# Mutations at the interface of a nanobody and a DUF7693 domain-containing protein

The starting design is a 115-residue nanobody (VHH) modelled against the strands and an adjoining loop of a DUF7693 domain-containing protein from Gammaproteobacteria. All structures and binding effects here are predictions, and experiments might show otherwise.

Target sequence: MPCVSSREAWQCLRDAALGILALDIVARLPDGQIEVHVDGWSLSLLLDGEGLACCTGCQSPDGRQADLEQWHRYGTNPVDHLSIWERDRIEQLLKPIPIPL

Starting design: QVQLQESGGGLVQPGGSLRLSCAASGSSSTPFLMGWYRQPPGKQREWVATILDWGYASYADSVKGRFAISRDNAKNTVYLQMNDLKPEDTAVYYCNAEVNREYSWGQGTQVTVSS

This is the structural model for those sequences.
């Protein structure tokens, strides 16, 4: 199957940052990876001490996949295409949700 | 309610290999996440490896390159192939799974690496 391009995964993340698509956190891994669903996409996002570092892998709704090896070979990570504001917005969405007032 | 049953532990010499298995039952859903943790003697439980239902695997640095996690979604079973075992790998190994945002744990299987 053709792999997911960096641009496709970026567009998914951008739409989540803009509030167009909902981002749902489904698991947090001990190494700092956060597993999210966005409109049928599955994405693994790495958070480190400086914030959102990269997308380490993903699966599209139709079952195509990609990871760091494929994206490194052909250019940039999907996270690298996000603007500073979009990156900050994703980071806020990944924080634990406070108890509603 | 998911029930987890580990198997495959035992005594092995340094440099040896073991394969752990863990079957999940009691749920109609494939677990999103399955994984392995371990508790060495006198230490806190530590993460070993995790695999998602779409096959994405992640490892703790201490086992990367030596351990391989895999799963069979049709059997709701996760495996841990442990190669090049060292005395510091001695621990009780616990399987876990996440279904519908709930985590379940197995009772553990002992792995002892000793000459």

Numbering is sequential along each chain and follows no antibody scheme. Residues belong to the binder unless labelled as the target's.

In CDR2, T50, L52, W54, Y56 and S58 lie across the target's strands. F32 of CDR1 rests on target V26, A27 and E35, framework W47 meets the loop at target P30 and D31, and R101 of CDR3 reaches target D24 and I25. Each design is built on and compared with the template, meaning the best design so far.

## CDR2 and its flanking loops

L52G removes the side chain that rests against target E35. If this mutation were made, binding would be severely compromised, according to the prediction. No reliable pose emerges, possibly because glycine both leaves a gap and loosens CDR2.

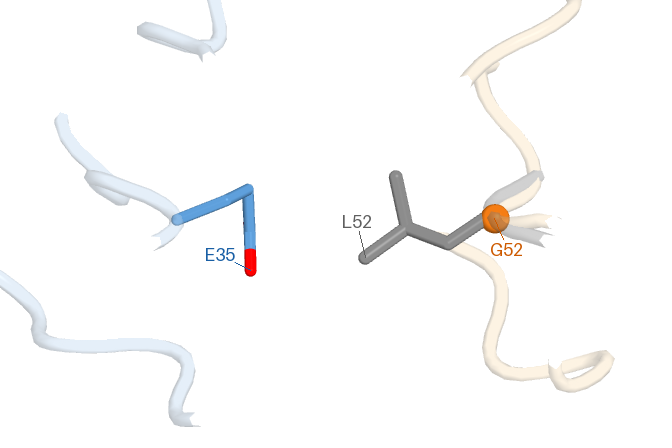
L52G laid onto the template's pose near target E35, with the old side chain gray, the new residue orange and target residues blue. The close-ups each come from a single predicted structure, whose polar contacts are dashed; the text counts only contacts that most of the models share.

R101F replaces an arginine that forms a salt bridge with target D24 and a hydrogen bond to the backbone of target I25. Following this mutation, the nanobody is expected to bind far less tightly. Its placement becomes uncertain, plausibly because a phenyl ring supplies neither charge nor a hydrogen-bond donor.

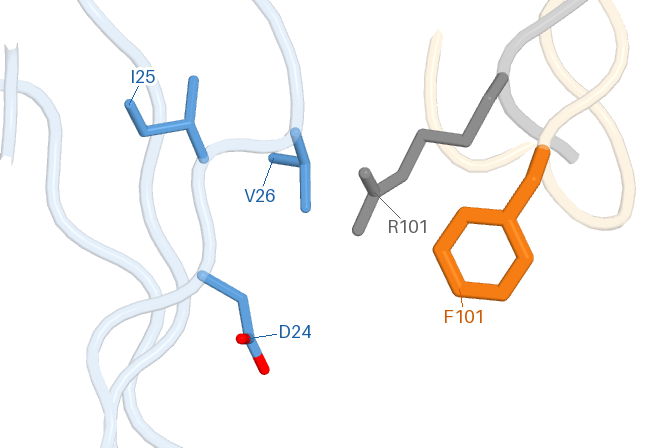
R101F beside target D24, I25 and V26.

Y56Q changes a tyrosine that hydrogen-bonds to target Q33 and T56 and lies against target S44 and T56. The design is predicted to be strongly affinity-lowering, and it has no dependable pose. Glutamine can also form hydrogen bonds, so the missing feature may be the flat, rigid ring.

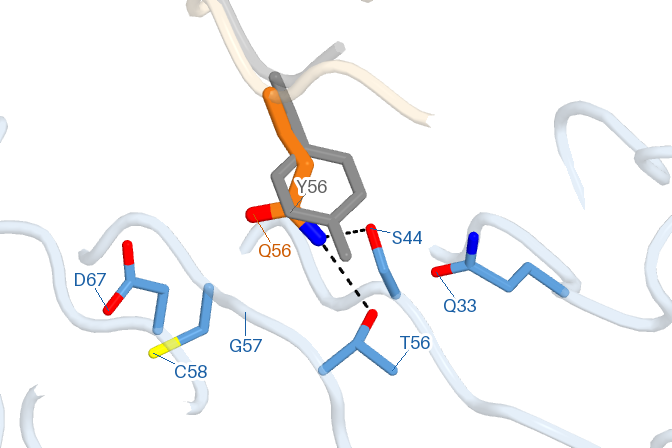
Y56Q among target Q33, S44 and T56.

F32V/Y56H puts histidine at that same site and shrinks the residue covering target V26, A27 and E35. Its computed affinity is higher than the template's, and both mutations are carried forward. H56 keeps the hydrogen bonds to target Q33 and T56, consistent with a polar ring suiting this site, while V32 only grazes target V26. The contacts do not explain the gain, and neither mutation can be credited alone.

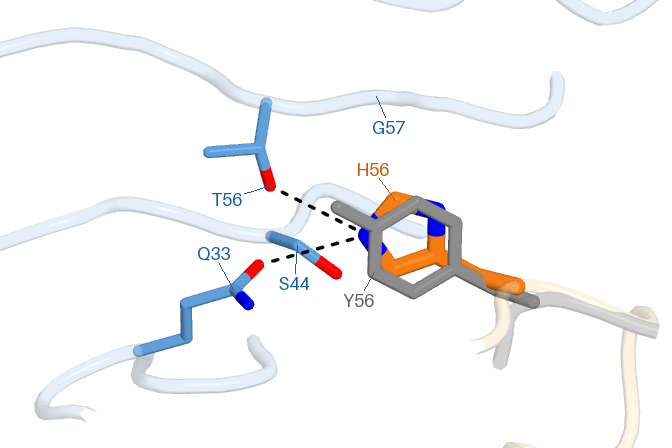
Y56H with target Q33, S44, T56 and G57.

L52A shortens the leucine lying on target E35 to a methyl side chain. Versus the template, this design is predicted to be the weaker binder. A52 scarcely reaches target E35, and W54 loses its packing against target Q65, although L33 gains contact with target A27. Leucine may therefore help to seat the neighbouring tryptophan.

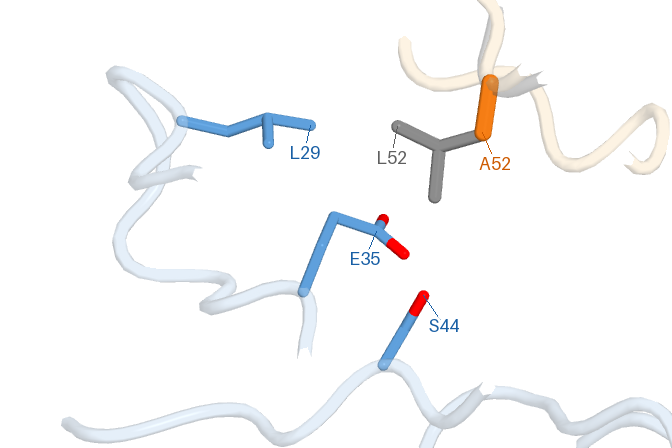
L52A near target L29, E35 and S44.

W54Y alters a tryptophan that spans target S42, G57, C58, Q59 and Q65 and has a backbone hydrogen bond with the last. In the model, this design binds much less strongly than the template. No convincing pose is found, which suggests that tyrosine substitutes poorly for the broader indole.

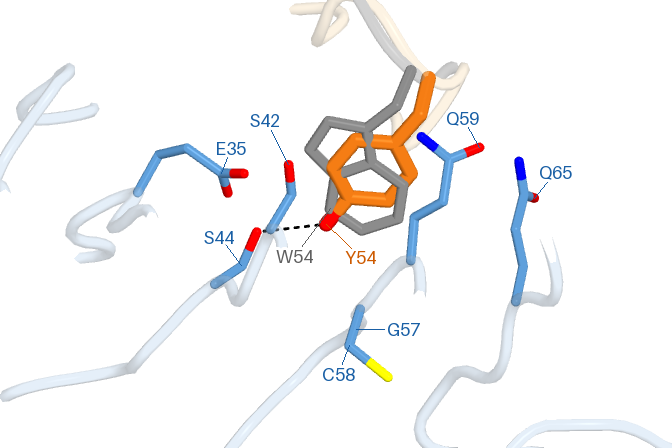
W54Y facing target S42, G57, C58, Q59 and Q65.

## The target loop and the strand leading into it

T50Y enlarges a residue whose contact is with target L29. If this mutation were made, binding would be expected to improve, and the design becomes the template. Y50 lies along target L29, P30 and D31 and hydrogen-bonds to target D31 and Q33, while S58 switches its hydrogen bond from target Q33 to D31. The ring probably covers loop surface beyond threonine's reach while bringing its hydroxyl to polar partners.

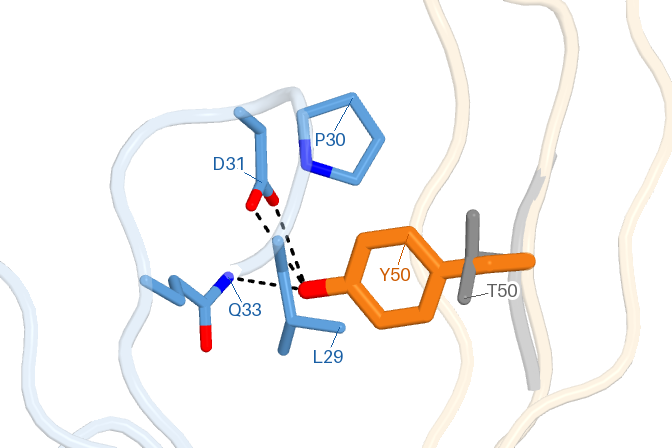
T50Y alongside target L29, P30, D31 and Q33.

V32W places a large aromatic group where valine just brushes target V26. Following this mutation, the nanobody is predicted to bind less tightly. W32 contacts target V26, A27 and E35, but R101 loses its salt bridge to target D24 and its hydrogen bond to target I25. The original phenylalanine coexists with those bonds, so tryptophan's extra bulk may be what displaces the arginine.

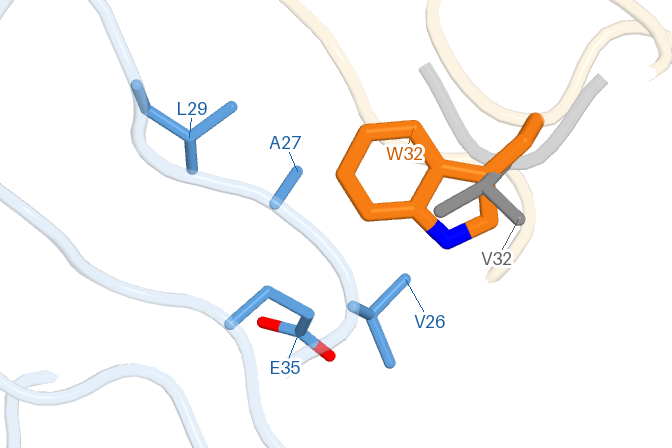
V32W next to target V26, A27, L29 and E35.

## The strand surface around target L29 and E35

L52F/W54H changes the leucine, now touching target L29 and E35, together with the tryptophan, which now adds packing and a hydrogen bond with target E35 to its earlier contacts. The prediction classes this design as strongly affinity-lowering. It has no well-defined pose. Crowding at 52 and reduced coverage at 54 are both plausible, but their effects cannot be separated.

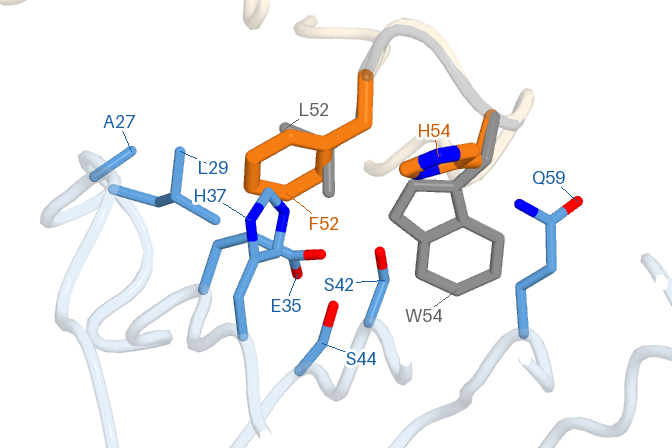
L52F/W54H laid onto the template's pose near target L29, E35, S42 and Q59.

L33D introduces an acid at a CDR1 position that leans on target L29. Its modelled affinity is far lower than the template's. The complex cannot be placed reliably, perhaps because a carboxylate pays to shed water against a nonpolar side chain and gains no partner in return.

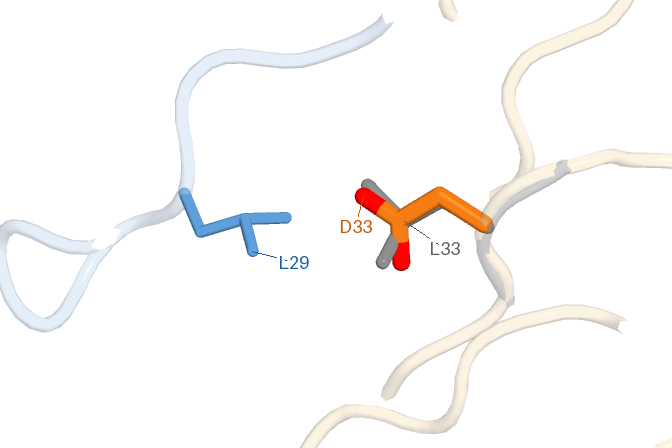
L33D laid onto the template's pose beside target L29.

W54Y/S58T pairs tyrosine at the site spanning target E35 and the patch around target C58 with a change to the serine that hydrogen-bonds to target D31. Versus the template, this is expected to be a much weaker binder. No trustworthy pose results. The earlier single mutation suggests that W54Y could account for the loss, leaving the effect of S58T unknown.

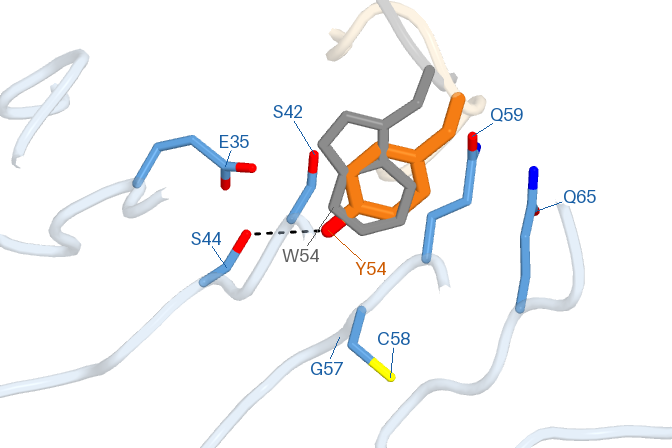
W54Y, from W54Y/S58T, with target E35, S42, C58 and Q65.

L52K/W54H puts lysine in place of the leucine on target L29 and E35, and histidine in place of the tryptophan bonded to target E35 and Q65. This design appears in the prediction to bind far less strongly than the template. Its pose is unresolved. Lysine could in principle pair with target E35, but any such attraction seems insufficient in this combination.

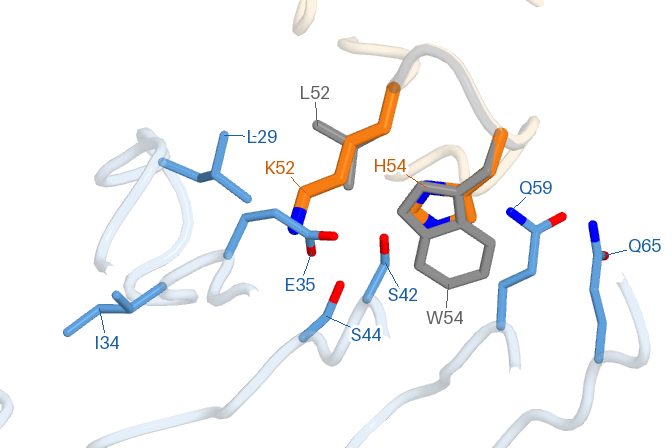
L52K/W54H laid onto the template's pose near target L29, E35, S42 and Q65.

L52H changes only the leucine that contacts target L29 and E35. If it were made, predicted binding would be greatly compromised. The model settles on no clear pose. Taken with glycine and alanine, histidine suggests that this site depends on leucine's size and aliphatic shape, despite the acidic neighbour.

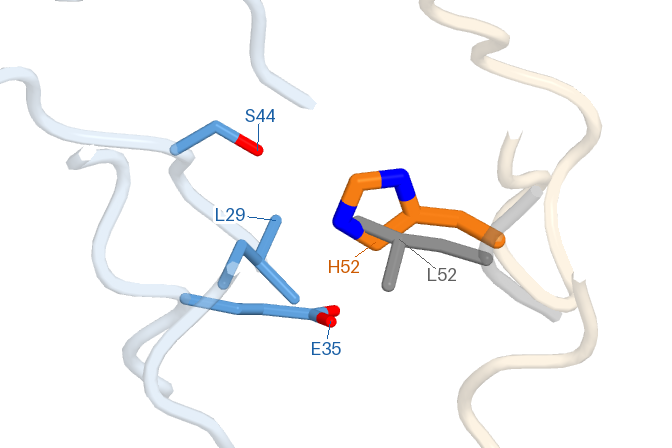
L52H with target L29, E35 and S44.

## CDR3 and the neighbouring contact sites

E98M replaces a CDR3 glutamate that sits against target A27. Following this mutation, the nanobody is predicted to bind more tightly, and M98 joins the template. Methionine touches target V26 as well as A27. A flexible, uncharged chain probably suits this small hydrophobic patch better than a carboxylate does.

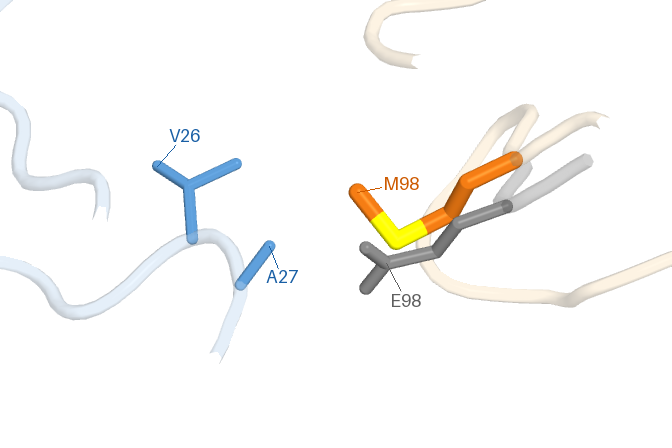
E98M beside target V26 and A27.

L33I/Y50I alters two residues on target L29, of which the tyrosine also covers the target loop and bonds to target D31 and Q33. The design is computed to be affinity-lowering. I50 retains only target L29, and I33 makes marginal contact with target A27 and L29. S58 regains its bond to target Q33, but packing is lost between W54 and target Q65 and between M98 and target V26. Loss of the tyrosine's contacts is a likely contributor, though neither mutation is tested alone.

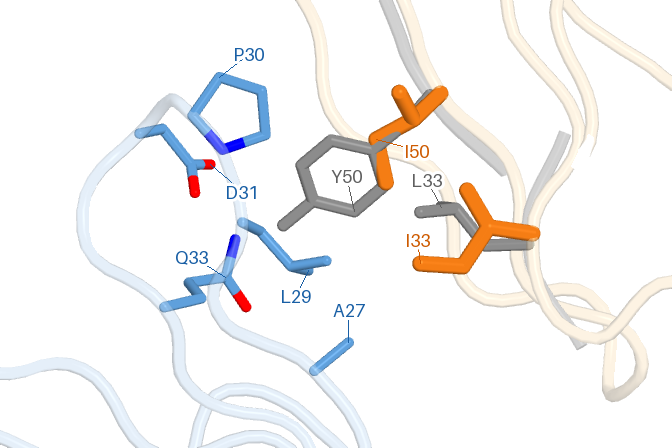
L33I/Y50I with target A27, L29, P30, D31 and Q33.

M98F substitutes a ring for the methionine lying over target V26 and A27. Its predicted affinity is much lower than the template's. F98 keeps target A27 but loses target V26, while Y103 gains a hydrogen bond to the backbone of target R28. A rigid ring may fit the patch less well, although these changes hardly explain so large a drop.

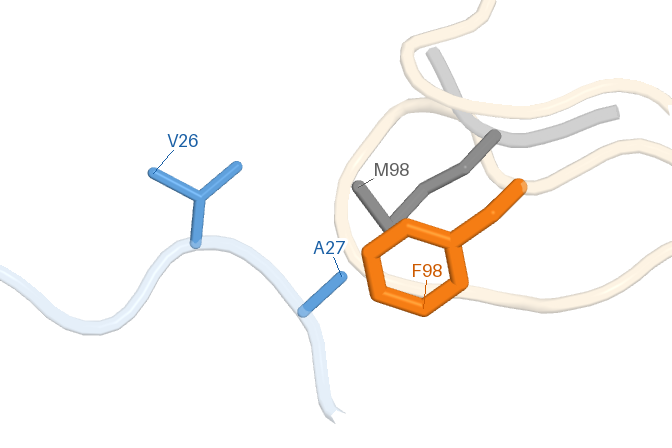
M98F beside target V26 and A27.

W54Y/R101M changes both the tryptophan bonded to target E35 and Q65 and the arginine that holds target D24 and I25. Versus the template, this design is predicted to be far weaker. Y54 keeps much of the tryptophan's footprint and adds a hydrogen bond to target S44, but misses target G57. M101 rests on target V26 without the arginine's polar bonds, and H56 loses contact with target S44. Either mutation could contribute, since single changes at both positions also lower computed affinity.

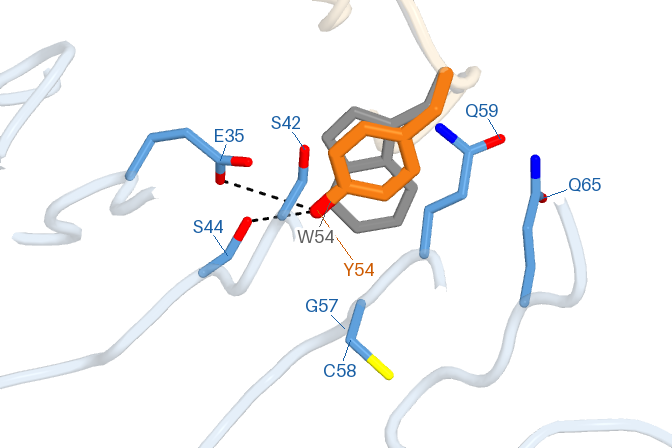
W54Y, from W54Y/R101M, with target E35, S44, G57 and Q65.

## The whole interface

The best design overall is F32V/T50Y/Y56H/E98M. It is predicted to bind far better than the starting design, and its interface is modelled with confidence.

Final design: QVQLQESGGGLVQPGGSLRLSCAASGSSSTPVLMGWYRQPPGKQREWVAYILDWGHASYADSVKGRFAISRDNAKNTVYLQMNDLKPEDTAVYYCNAMVNREYSWGQGTQVTVSS

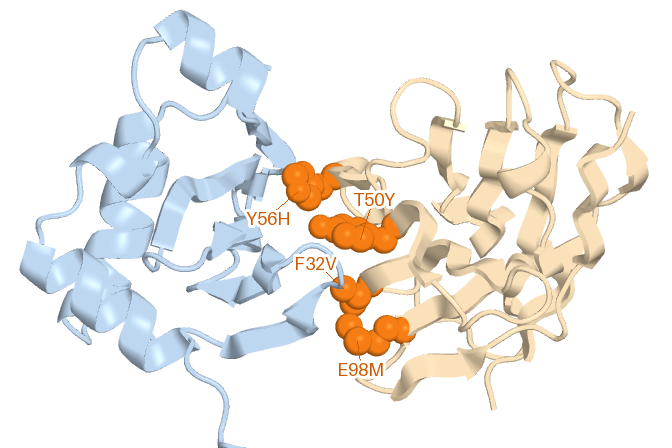
The final complex, with the target pale blue, the binder pale orange and the side chains of F32V/T50Y/Y56H/E98M as orange spheres.

The predictions favor an interface carried by CDR2. Tryptophan at 54 spans the strands around target C58 and bonds to target E35, with leucine at 52 fitting beside it. A polar ring at 56 bonds to target Q33 and T56, and tyrosine at 50 covers the target loop alongside W47 and S58. Around this core, they favor leucine at 33 on target L29, flexible methionine at 98 on target V26 and A27, and arginine at 101 for target D24 and the backbone of target I25. Valine suffices at 32, at least together with H56.

The predictions disfavor smaller rings at 54, smaller or ring-shaped replacements at 52, glutamine at 56, acids facing the hydrophobic surface from 33 or 98, and phenylalanine at 98. They also argue against hydrophobic replacements for R101, and against added packing, as with tryptophan at 32, that comes at the cost of the arginine's polar bonds.